# Nanobody mutations against Thioalkalivibrio thioredoxin

The target is thioredoxin from Thioalkalivibrio: MSQSSSADKPGASGDLPALDAGGFHHRLQEVPGAAVVLFTRRGCSACHAMGDALRRWQVEGDAPALFCVDAEVDTALVREFEVFHLPALFVFVDGEYHGPLQTPPRVPLLRQALQARLRLPPEEAP

The starting nanobody, numbered sequentially rather than by an antibody scheme: QVQLQESGGGLVQAGGSLRLSCAASGTTFSDYDMGWYRQAPGKERELVAGITSDGWIIYADSVKSRFTISRDNAKNTVYLQMNSLKPEDTAVYYCAAKTWEGVFEEYWGQGTQVTVSS

Folding the sequences together gives this model.
Amino acid sequence: MSQSSSADKPGASGDLPALDAGGFHHRLQEVPGAAVVLFTRRGCSACHAMGDALRRWQVEGDAPALFCVDAEVDTALVREFEVFHLPALFVFVDGEYHGPLQTPPRVPLLRQALQARLRLPPEEAP
Amino acid sequence: QVQLQESGGGLVQAGGSLRLSCAASGTTFSDYDMGWYRQAPGKERELVAGITSDGWIIYADSVKSRFTISRDNAKNTVYLQMNSLKPEDTAVYYCAAKTWEGVFEEYWGQGTQVTVSS
Repeated sequence: MSQSSSADKPGASGDLPALDAGGFHHRLQEVPGAAVVLFTRRGCSACHAMGDALRRWQVEGDAPALFCVDAEVDTALVREFEVFHLPALFVFVDGEYHGPLQTPPRVPLLRQALQARLRLPPEEAP
Repeated sequence: QVQLQESGGGLVQAGGSLRLSCAASGTTFSDYDMGWYRQAPGKERELVAGITSDGWIIYADSVKSRFTISRDNAKNTVYLQMNSLKPEDTAVYYCAAKTWEGVFEEYWGQGTQVTVSS
């Protein structure tokens, strides 16, 4: 199973590397191709379901690079991306914001949503 | 399907207060994360405040400490108390509802105008 670079902090779930405001943009610039970032918090059952789906996607072998942000800790990132609904998923391509994913927490649907998002032009970051 | 109805907008002098309401109908309100957005002429729409179904709250930096979001699930209503209003708060304010309970759903109200005169 592929892991992020050694500079990443462990994620809240242990399998998805965590990003914080200090390293967010720098780390994503190091990822060629697609990356998906999950905004999550403890005590959010839908967030846990999405995290579980993303971990299952990694096992299937065709997931993009995956990261998480703890929305209770990284409030600067939450405000930057205007997150009020959790879980939230955002796509980056070659380190540049591409757009949100809005999908059920199921691997086939995550795969389909990512492919559809990648066919669209990048959106302006919030 | 959910319908959102904003009310409480209007004209107010700088330093004044307004309370916006957004009443939801057509579904179980308690399952929704609720947000207030605003859009001034010539500007992009921006999130002002949000409150999740379980009570987690976020504010934009520009309104922190002046605005308060709250929800009353028994009345299916979310509120935005706006104090110490400034001319730069002038905008159309929109209510939004989002949920992920079985099906992703996103709904928007029609907006209510807030005008703050100097």

Every structure and binding outcome described here is computed rather than measured.

## 1. Asp54→Glu + Thr99→Glu

What happens when the binder gains a glutamate in both CDR2 and CDR3?

The pair is predicted to diminish binding greatly relative to the starting design, which remains the reference, meaning the best design so far. Binder Asp54 forms a salt bridge with target Arg41, while binder Thr99 only grazes target His85. The mutant cannot be placed reliably on the target, so neither mutation can be singled out, but keeping the charge at 54 does not protect this combination.

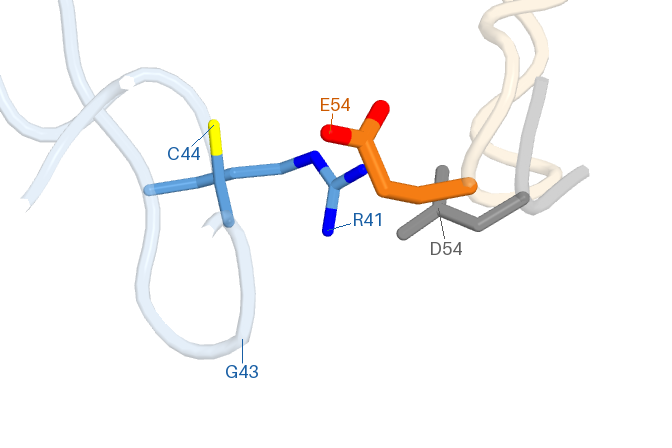
Asp54→Glu overlaid on the reference pose, with the old side chain gray, the new one orange, and target Arg41, Gly43 and Cys44 blue. Dashes in these pictures mark polar contacts in a single prediction; a bond that most other predictions lack is treated as absent in the text.

## 2. Asp33→Met + Gly35→Arg + Trp56→His + Phe104→Met

How does the binder respond to changes in all three CDRs at once?

The predicted effect is strongly negative. In the reference, binder Asp33 hydrogen-bonds to target His85, Gly35 lies by target Phe84, and Phe104 rests on target Gln102. Binder Trp56 covers target Arg41, Ala71, Val78 and Leu86. The mutant yields no trustworthy complex, and a lost hydrogen bond, crowding at 35 and a smaller ring at 56 are all plausible causes.

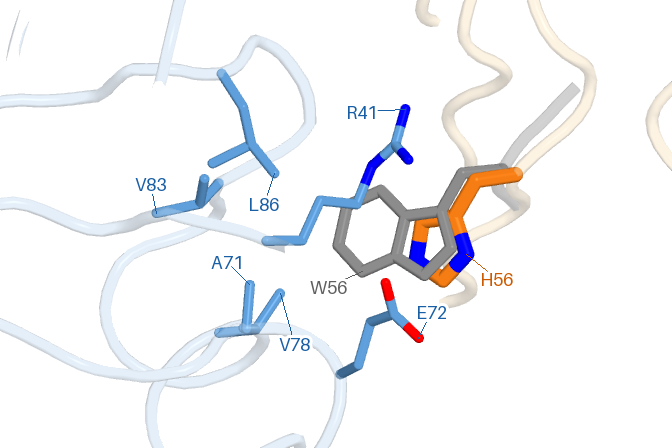
Trp56→His overlaid on the reference pose, near target Arg41, Ala71, Val78 and Leu86.

## 3. Ile58→Thr

What does a smaller, polar side chain do at this CDR2 position?

It is predicted to boost binding, and the mutant becomes the reference. Binder Ile58 touches target Phe84 and the helical residues Val78 and Arg79, whereas Thr58 keeps only Phe84. Losing contacts does not itself explain a gain. Perhaps a hydroxyl suits the surroundings of the target's charged Arg79 better than a wholly hydrocarbon side chain does.

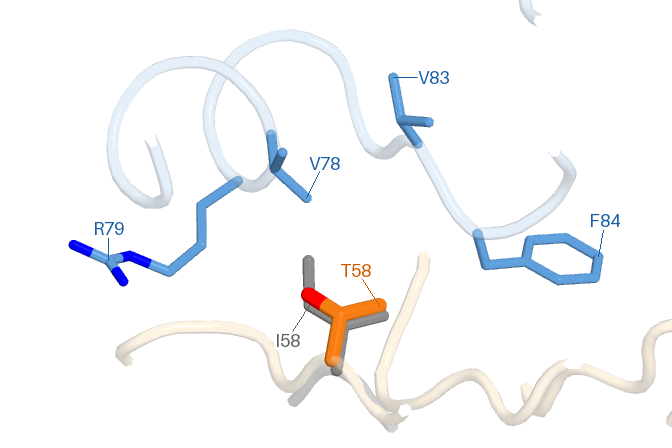
Ile58→Thr beside target Val78, Arg79, Val83 and Phe84.

## 4. Thr58→Ile + Glu105→Lys

What if isoleucine returns to CDR2 alongside a charge reversal in CDR3?

Binding is predicted to diminish, so the reference stands. Binder Ile58 regains target Val78 and Arg79, while binder Asp33 stops nestling against target His85. Position 105 makes no lasting contact with either charge. Given the previous mutant, isoleucine is the likelier cause, although this pair does not isolate it.

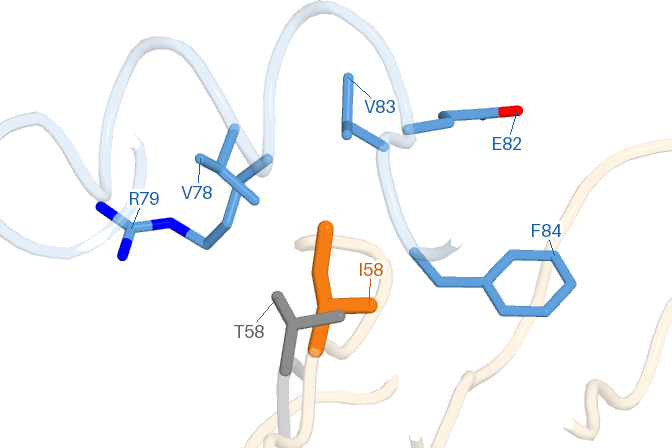
Thr58→Ile with target Val78, Arg79, Glu82 and Phe84.

## 5. Trp100→Asp + Glu106→Gln

How does CDR3 fare when a large aromatic becomes an acid and an acid becomes an amide?

The predicted effect is positive, and both mutations enter the reference. Binder Trp100 lies against target Ala46 and Pro105, while Asp100 instead hydrogen-bonds to target His85. Binder Glu106 only brushes target Gln102, but Gln106 settles against target Phe84.

Elsewhere, binder Phe104 picks up target Pro104, and binder Glu46 no longer sits close to the like-charged target Glu82. A carboxylate is a natural partner for histidine, which may account for the gain, but either mutation could contribute.

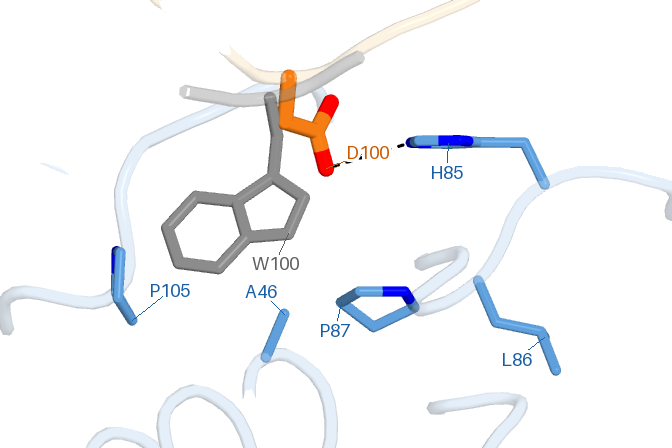
Trp100→Asp among target Ala46, His85, Leu86, Pro87 and Pro105.

## 6. Asp31→Ser + Thr58→Ile + Asp100→Phe + Gln106→Glu

What follows from restoring two starting residues while adding serine to CDR1 and phenylalanine to CDR3?

These mutations are predicted to diminish binding and are dropped. Binder Phe100 cannot keep the aspartate's hydrogen bond and merely skims target His85. Glu106 gives up target Phe84, and Ile58 again reaches target Val78 and Arg79. Binder position 31 has no stable contact either way, so the other changes seem the more probable causes.

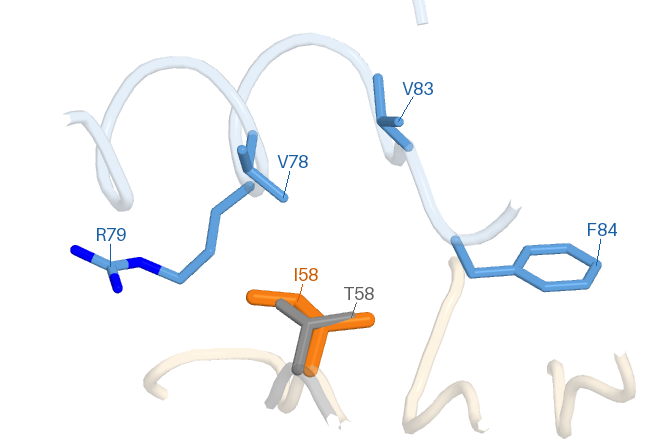
Thr58→Ile next to target Val78, Arg79, Val83 and Phe84.

## 7. Thr58→Ile + Lys98→Leu

What is the effect of hydrophobic replacements at these CDR2 and CDR3 positions?

The predicted effect is heavily negative. In the reference, binder Thr58 and Lys98 both meet target Phe84, and Lys98 also lies along target His85. The mutant has no dependable binding geometry. Earlier mutants restoring Ile58 suffer less, which suggests that leucine's branched end fits poorly at 98, though it is not tested alone.

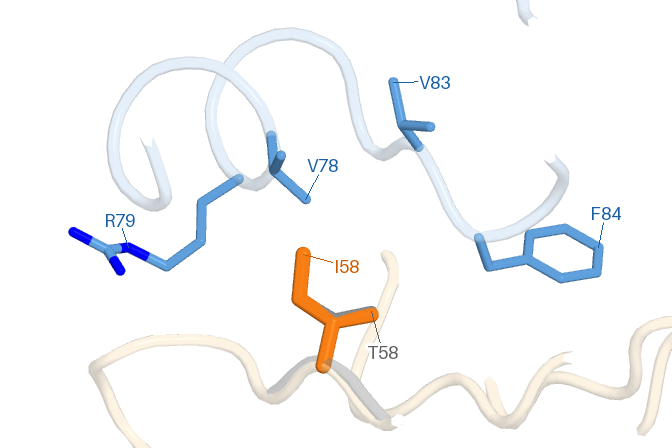
Thr58→Ile overlaid on the reference pose, by target Val78, Arg79 and Phe84.

## 8. Thr99→Asp

What does another aspartate do right beside binder Asp100 in CDR3?

This single mutation is predicted to diminish binding sharply. Binder residue 99 makes only glancing contact with target His85 before and after, but its neighbor Asp100 loses the hydrogen bond to that histidine. Adjacent carboxylates may repel each other and rearrange the loop. A residue with little contact of its own can still influence one that has more.

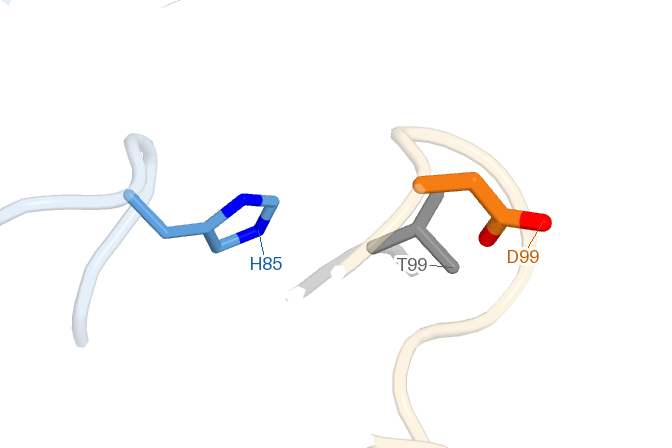
Thr99→Asp beside target His85.

## 9. Asp54→Thr + Thr58→Met

How does CDR2 respond to a neutral residue at 54 and a longer one at 58?

A large negative effect is predicted. The reference pairs binder Asp54 with target Arg41 and binder Thr58 with target Phe84, while the mutant's placement is too uncertain to read. Threonine cannot form a salt bridge, and methionine may suit position 58 poorly, but their shares cannot be separated.

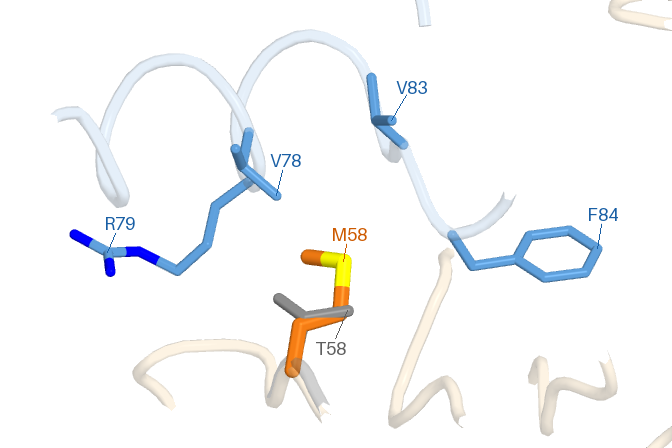
Thr58→Met overlaid on the reference pose, near target Val78, Arg79 and Phe84.

## 10. Gly35→Asn

What happens when this CDR1 glycine acquires a side chain?

Binding is predicted to diminish severely. Binder Gly35 sits just within reach of target Phe84, and with asparagine no convincing complex emerges. Glycine probably leaves room for the target's ring, or for the binder residues around it. That reading also fits mutant 2, which carries arginine here.

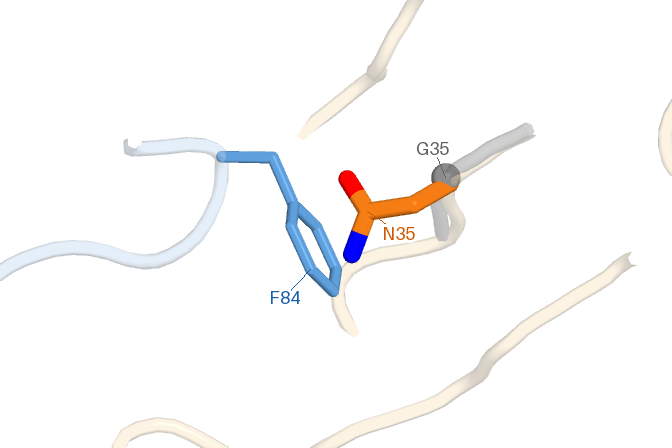
Gly35→Asn overlaid on the reference pose, with target Phe84.

## 11. Asp54→Tyr

How does an aromatic ring compare with the acid at this CDR2 position?

Tyrosine is predicted to diminish binding greatly. It removes the charge that pairs binder Asp54 with target Arg41, and the mutant finds no reliable pose. Here the position is isolated. Since mutants with glutamate or threonine at 54 also fare badly, the site may need both aspartate's charge and its short reach.

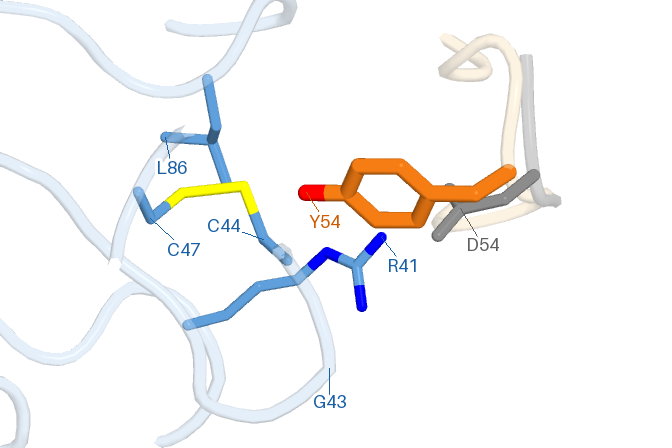
Asp54→Tyr overlaid on the reference pose, among target Arg41, Gly43, Cys44, Cys47 and Leu86.

## 12. Tyr59→Trp + Asp100→Val

What comes of a larger ring in CDR2 together with valine in CDR3?

The predicted effect is negative, leaving mutant 5 as the reference. Either ring at binder position 59 only grazes target Arg79. Binder Val100 brushes target Ala46 and His85 but loses the aspartate's hydrogen bond. As with Phe100, that missing bond is a reasonable explanation, though Trp59 may play a part.

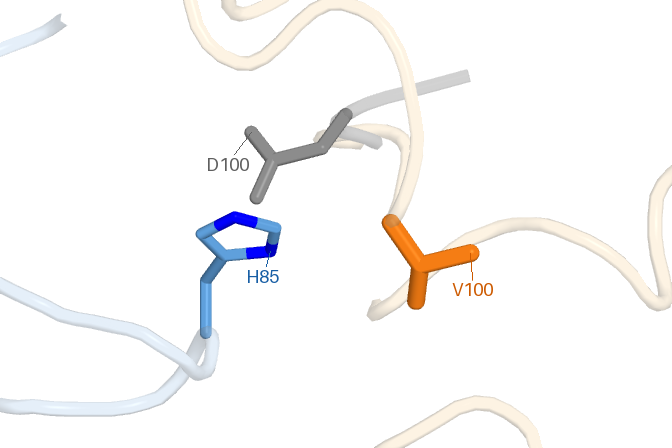
Asp100→Val beside target His85, with the reference binder overlaid on the mutant's pose.

## 13. Thr52→Ser + Lys98→Val + Val103→Gly + Glu105→Lys

What results from trimming side chains in CDR2 and CDR3 while reversing a charge?

The combination is predicted to boost binding and becomes the reference. Binder Val98 keeps the lysine's contacts with target Phe84 and His85, so this packing needs no positive charge. Ser52, like threonine, lightly touches target Arg41 and Phe84, and binder positions 103 and 105 have no persistent contact before or after.

Binder Trp56 gains target Val83, while Phe104 leaves target Thr103 and Pro104, and Gln106 leaves target Phe84. Valine may spare the cost of burying a charge, but the contacts do not reveal which mutation matters.

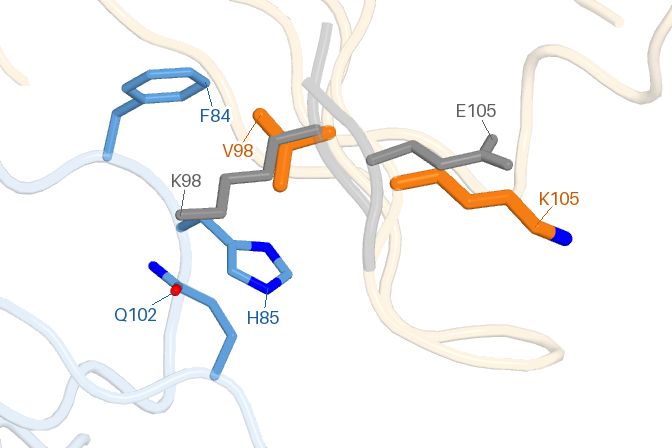
Lys98→Val + Glu105→Lys with target Phe84, His85 and Gln102.

## 14. Asp33→Tyr

What does tyrosine do in place of this CDR1 aspartate?

Its predicted effect is strongly negative. Binder Asp33 fits against target Phe84 and His85 and hydrogen-bonds to the histidine, whereas the mutant cannot be positioned with confidence. Tyrosine is probably too bulky for this spot, and its hydroxyl too far from the backbone to replace the bond.

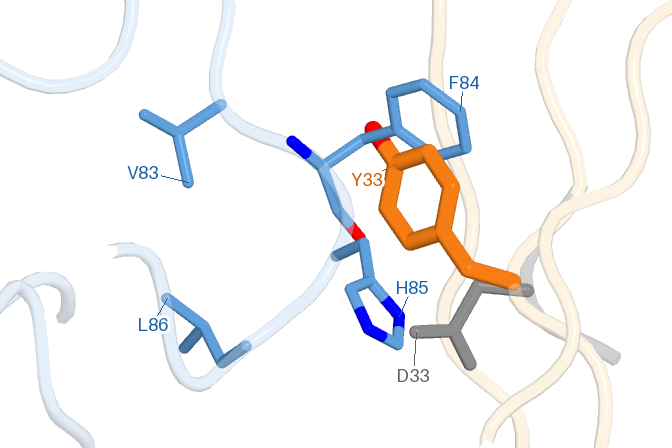
Asp33→Tyr overlaid on the reference pose, by target Val83, Phe84, His85 and Leu86.

## 15. Thr58→Val + Val98→Ala

What if a CDR2 hydroxyl becomes a methyl group and a CDR3 side chain shrinks?

Together they are predicted to diminish binding greatly. Binder Val58 keeps target Phe84 and adds Val78, Ala98 still meets target Phe84 and His85, and binder Phe104 gains target His85. These contacts do not explain the drop. The hydroxyl at 58 may matter, or alanine may fill its space too loosely.

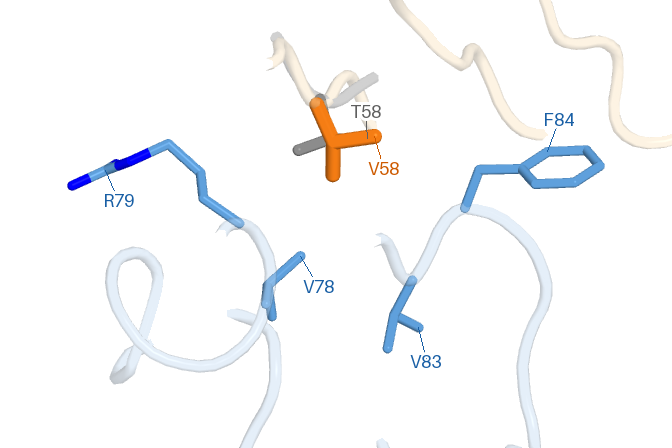
Thr58→Val beside target Val78, Arg79, Val83 and Phe84.

## 16. Asp33→Thr + Asp100→Glu

How does the binder fare with one aspartate neutralized in CDR1 and another lengthened in CDR3?

The predicted effect is steeply negative. Both hydrogen bonds to target His85 disappear: binder Thr33 retains only packing against target Phe84 and His85, and Glu100 skims target Ala46, Leu86 and Pro87. Binder Leu47 also loses its packing and backbone hydrogen bond with target Glu82, and Trp56 loses target Val83, although Phe104 regains target Thr103 and Pro104. The histidine seems to need precisely placed partners, beyond nearby negative charge.

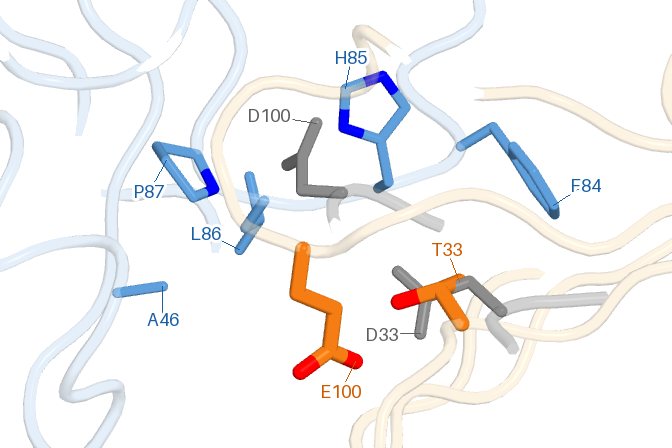
Asp33→Thr + Asp100→Glu among target Ala46, Phe84, His85, Leu86 and Pro87.

## 17. Thr58→Tyr + Phe104→His

What do polar aromatic rings bring to these CDR2 and CDR3 positions?

They are predicted to diminish binding sharply, and the reference is unchanged. Binder His104 stays against target Gln102 and adds a hydrogen bond to it. Tyr58, however, trades target Phe84 for Val78 and Arg79, while binder Trp56 loses target Val78 and Val83. Binder Lys64 moves clear of the like-charged target Arg79. Tyrosine may displace Trp56 enough to outweigh that relief and the new bond, though His104 could also carry a cost.

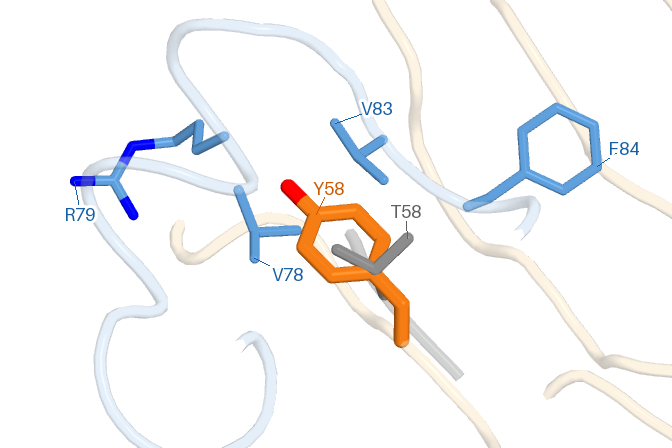
Thr58→Tyr with target Val78, Arg79, Val83 and Phe84.

## The resulting design and what the target favors

Mutant 13 is the best overall and is predicted to bind far better than the starting nanobody. It carries Thr52→Ser + Ile58→Thr + Lys98→Val + Trp100→Asp + Val103→Gly + Glu105→Lys + Glu106→Gln.

Its sequence is: QVQLQESGGGLVQAGGSLRLSCAASGTTFSDYDMGWYRQAPGKERELVAGISSDGWITYADSVKSRFTISRDNAKNTVYLQMNSLKPEDTAVYYCAAVTDEGGFKQYWGQGTQVTVSS

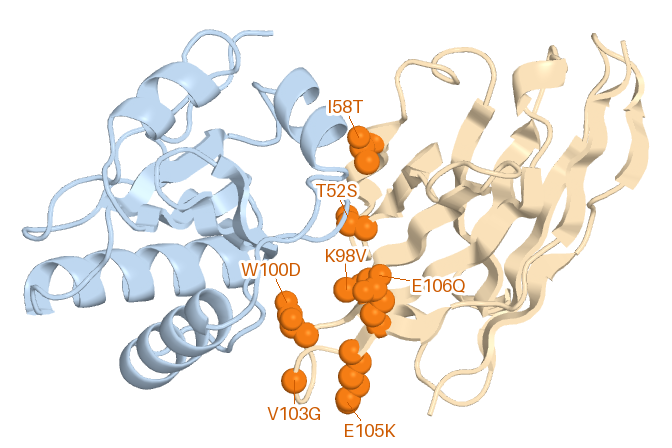
The final complex, with the target pale blue, the binder pale orange, and side chains that differ from the start as orange spheres.

The predictions favor a binder built around the target loop bearing Phe84 and His85. Target Phe84 is surrounded by binder Asp33, Trp56, Thr58 and Val98 and by framework Tyr37 and Leu47. Threonine is preferred to isoleucine at 58, valine serves at 98, and glycine at 35 apparently preserves space. For target His85, the favored partners are short, hydrogen-bonding aspartates at binder positions 33 and 100.

Around this center, the modelled interface keeps salt bridges from binder Asp54 to target Arg41 and from binder Asp61 to target Arg79. The broad ring of binder Trp56 covers a largely hydrophobic patch, and Phe104 rests on target Gln102. Binder positions 37, 47 and 61 are never mutated, so their importance is inferred from contacts alone.

The predictions disfavor tyrosine at binder positions 33 and 54, added bulk at 35, and an acid at 99. Less certainly, because most of the evidence comes from combined mutations, they also argue against hydrophobic or large residues at 58, leucine or alanine at 98, and replacements at 100 that give up the hydrogen bond to target His85.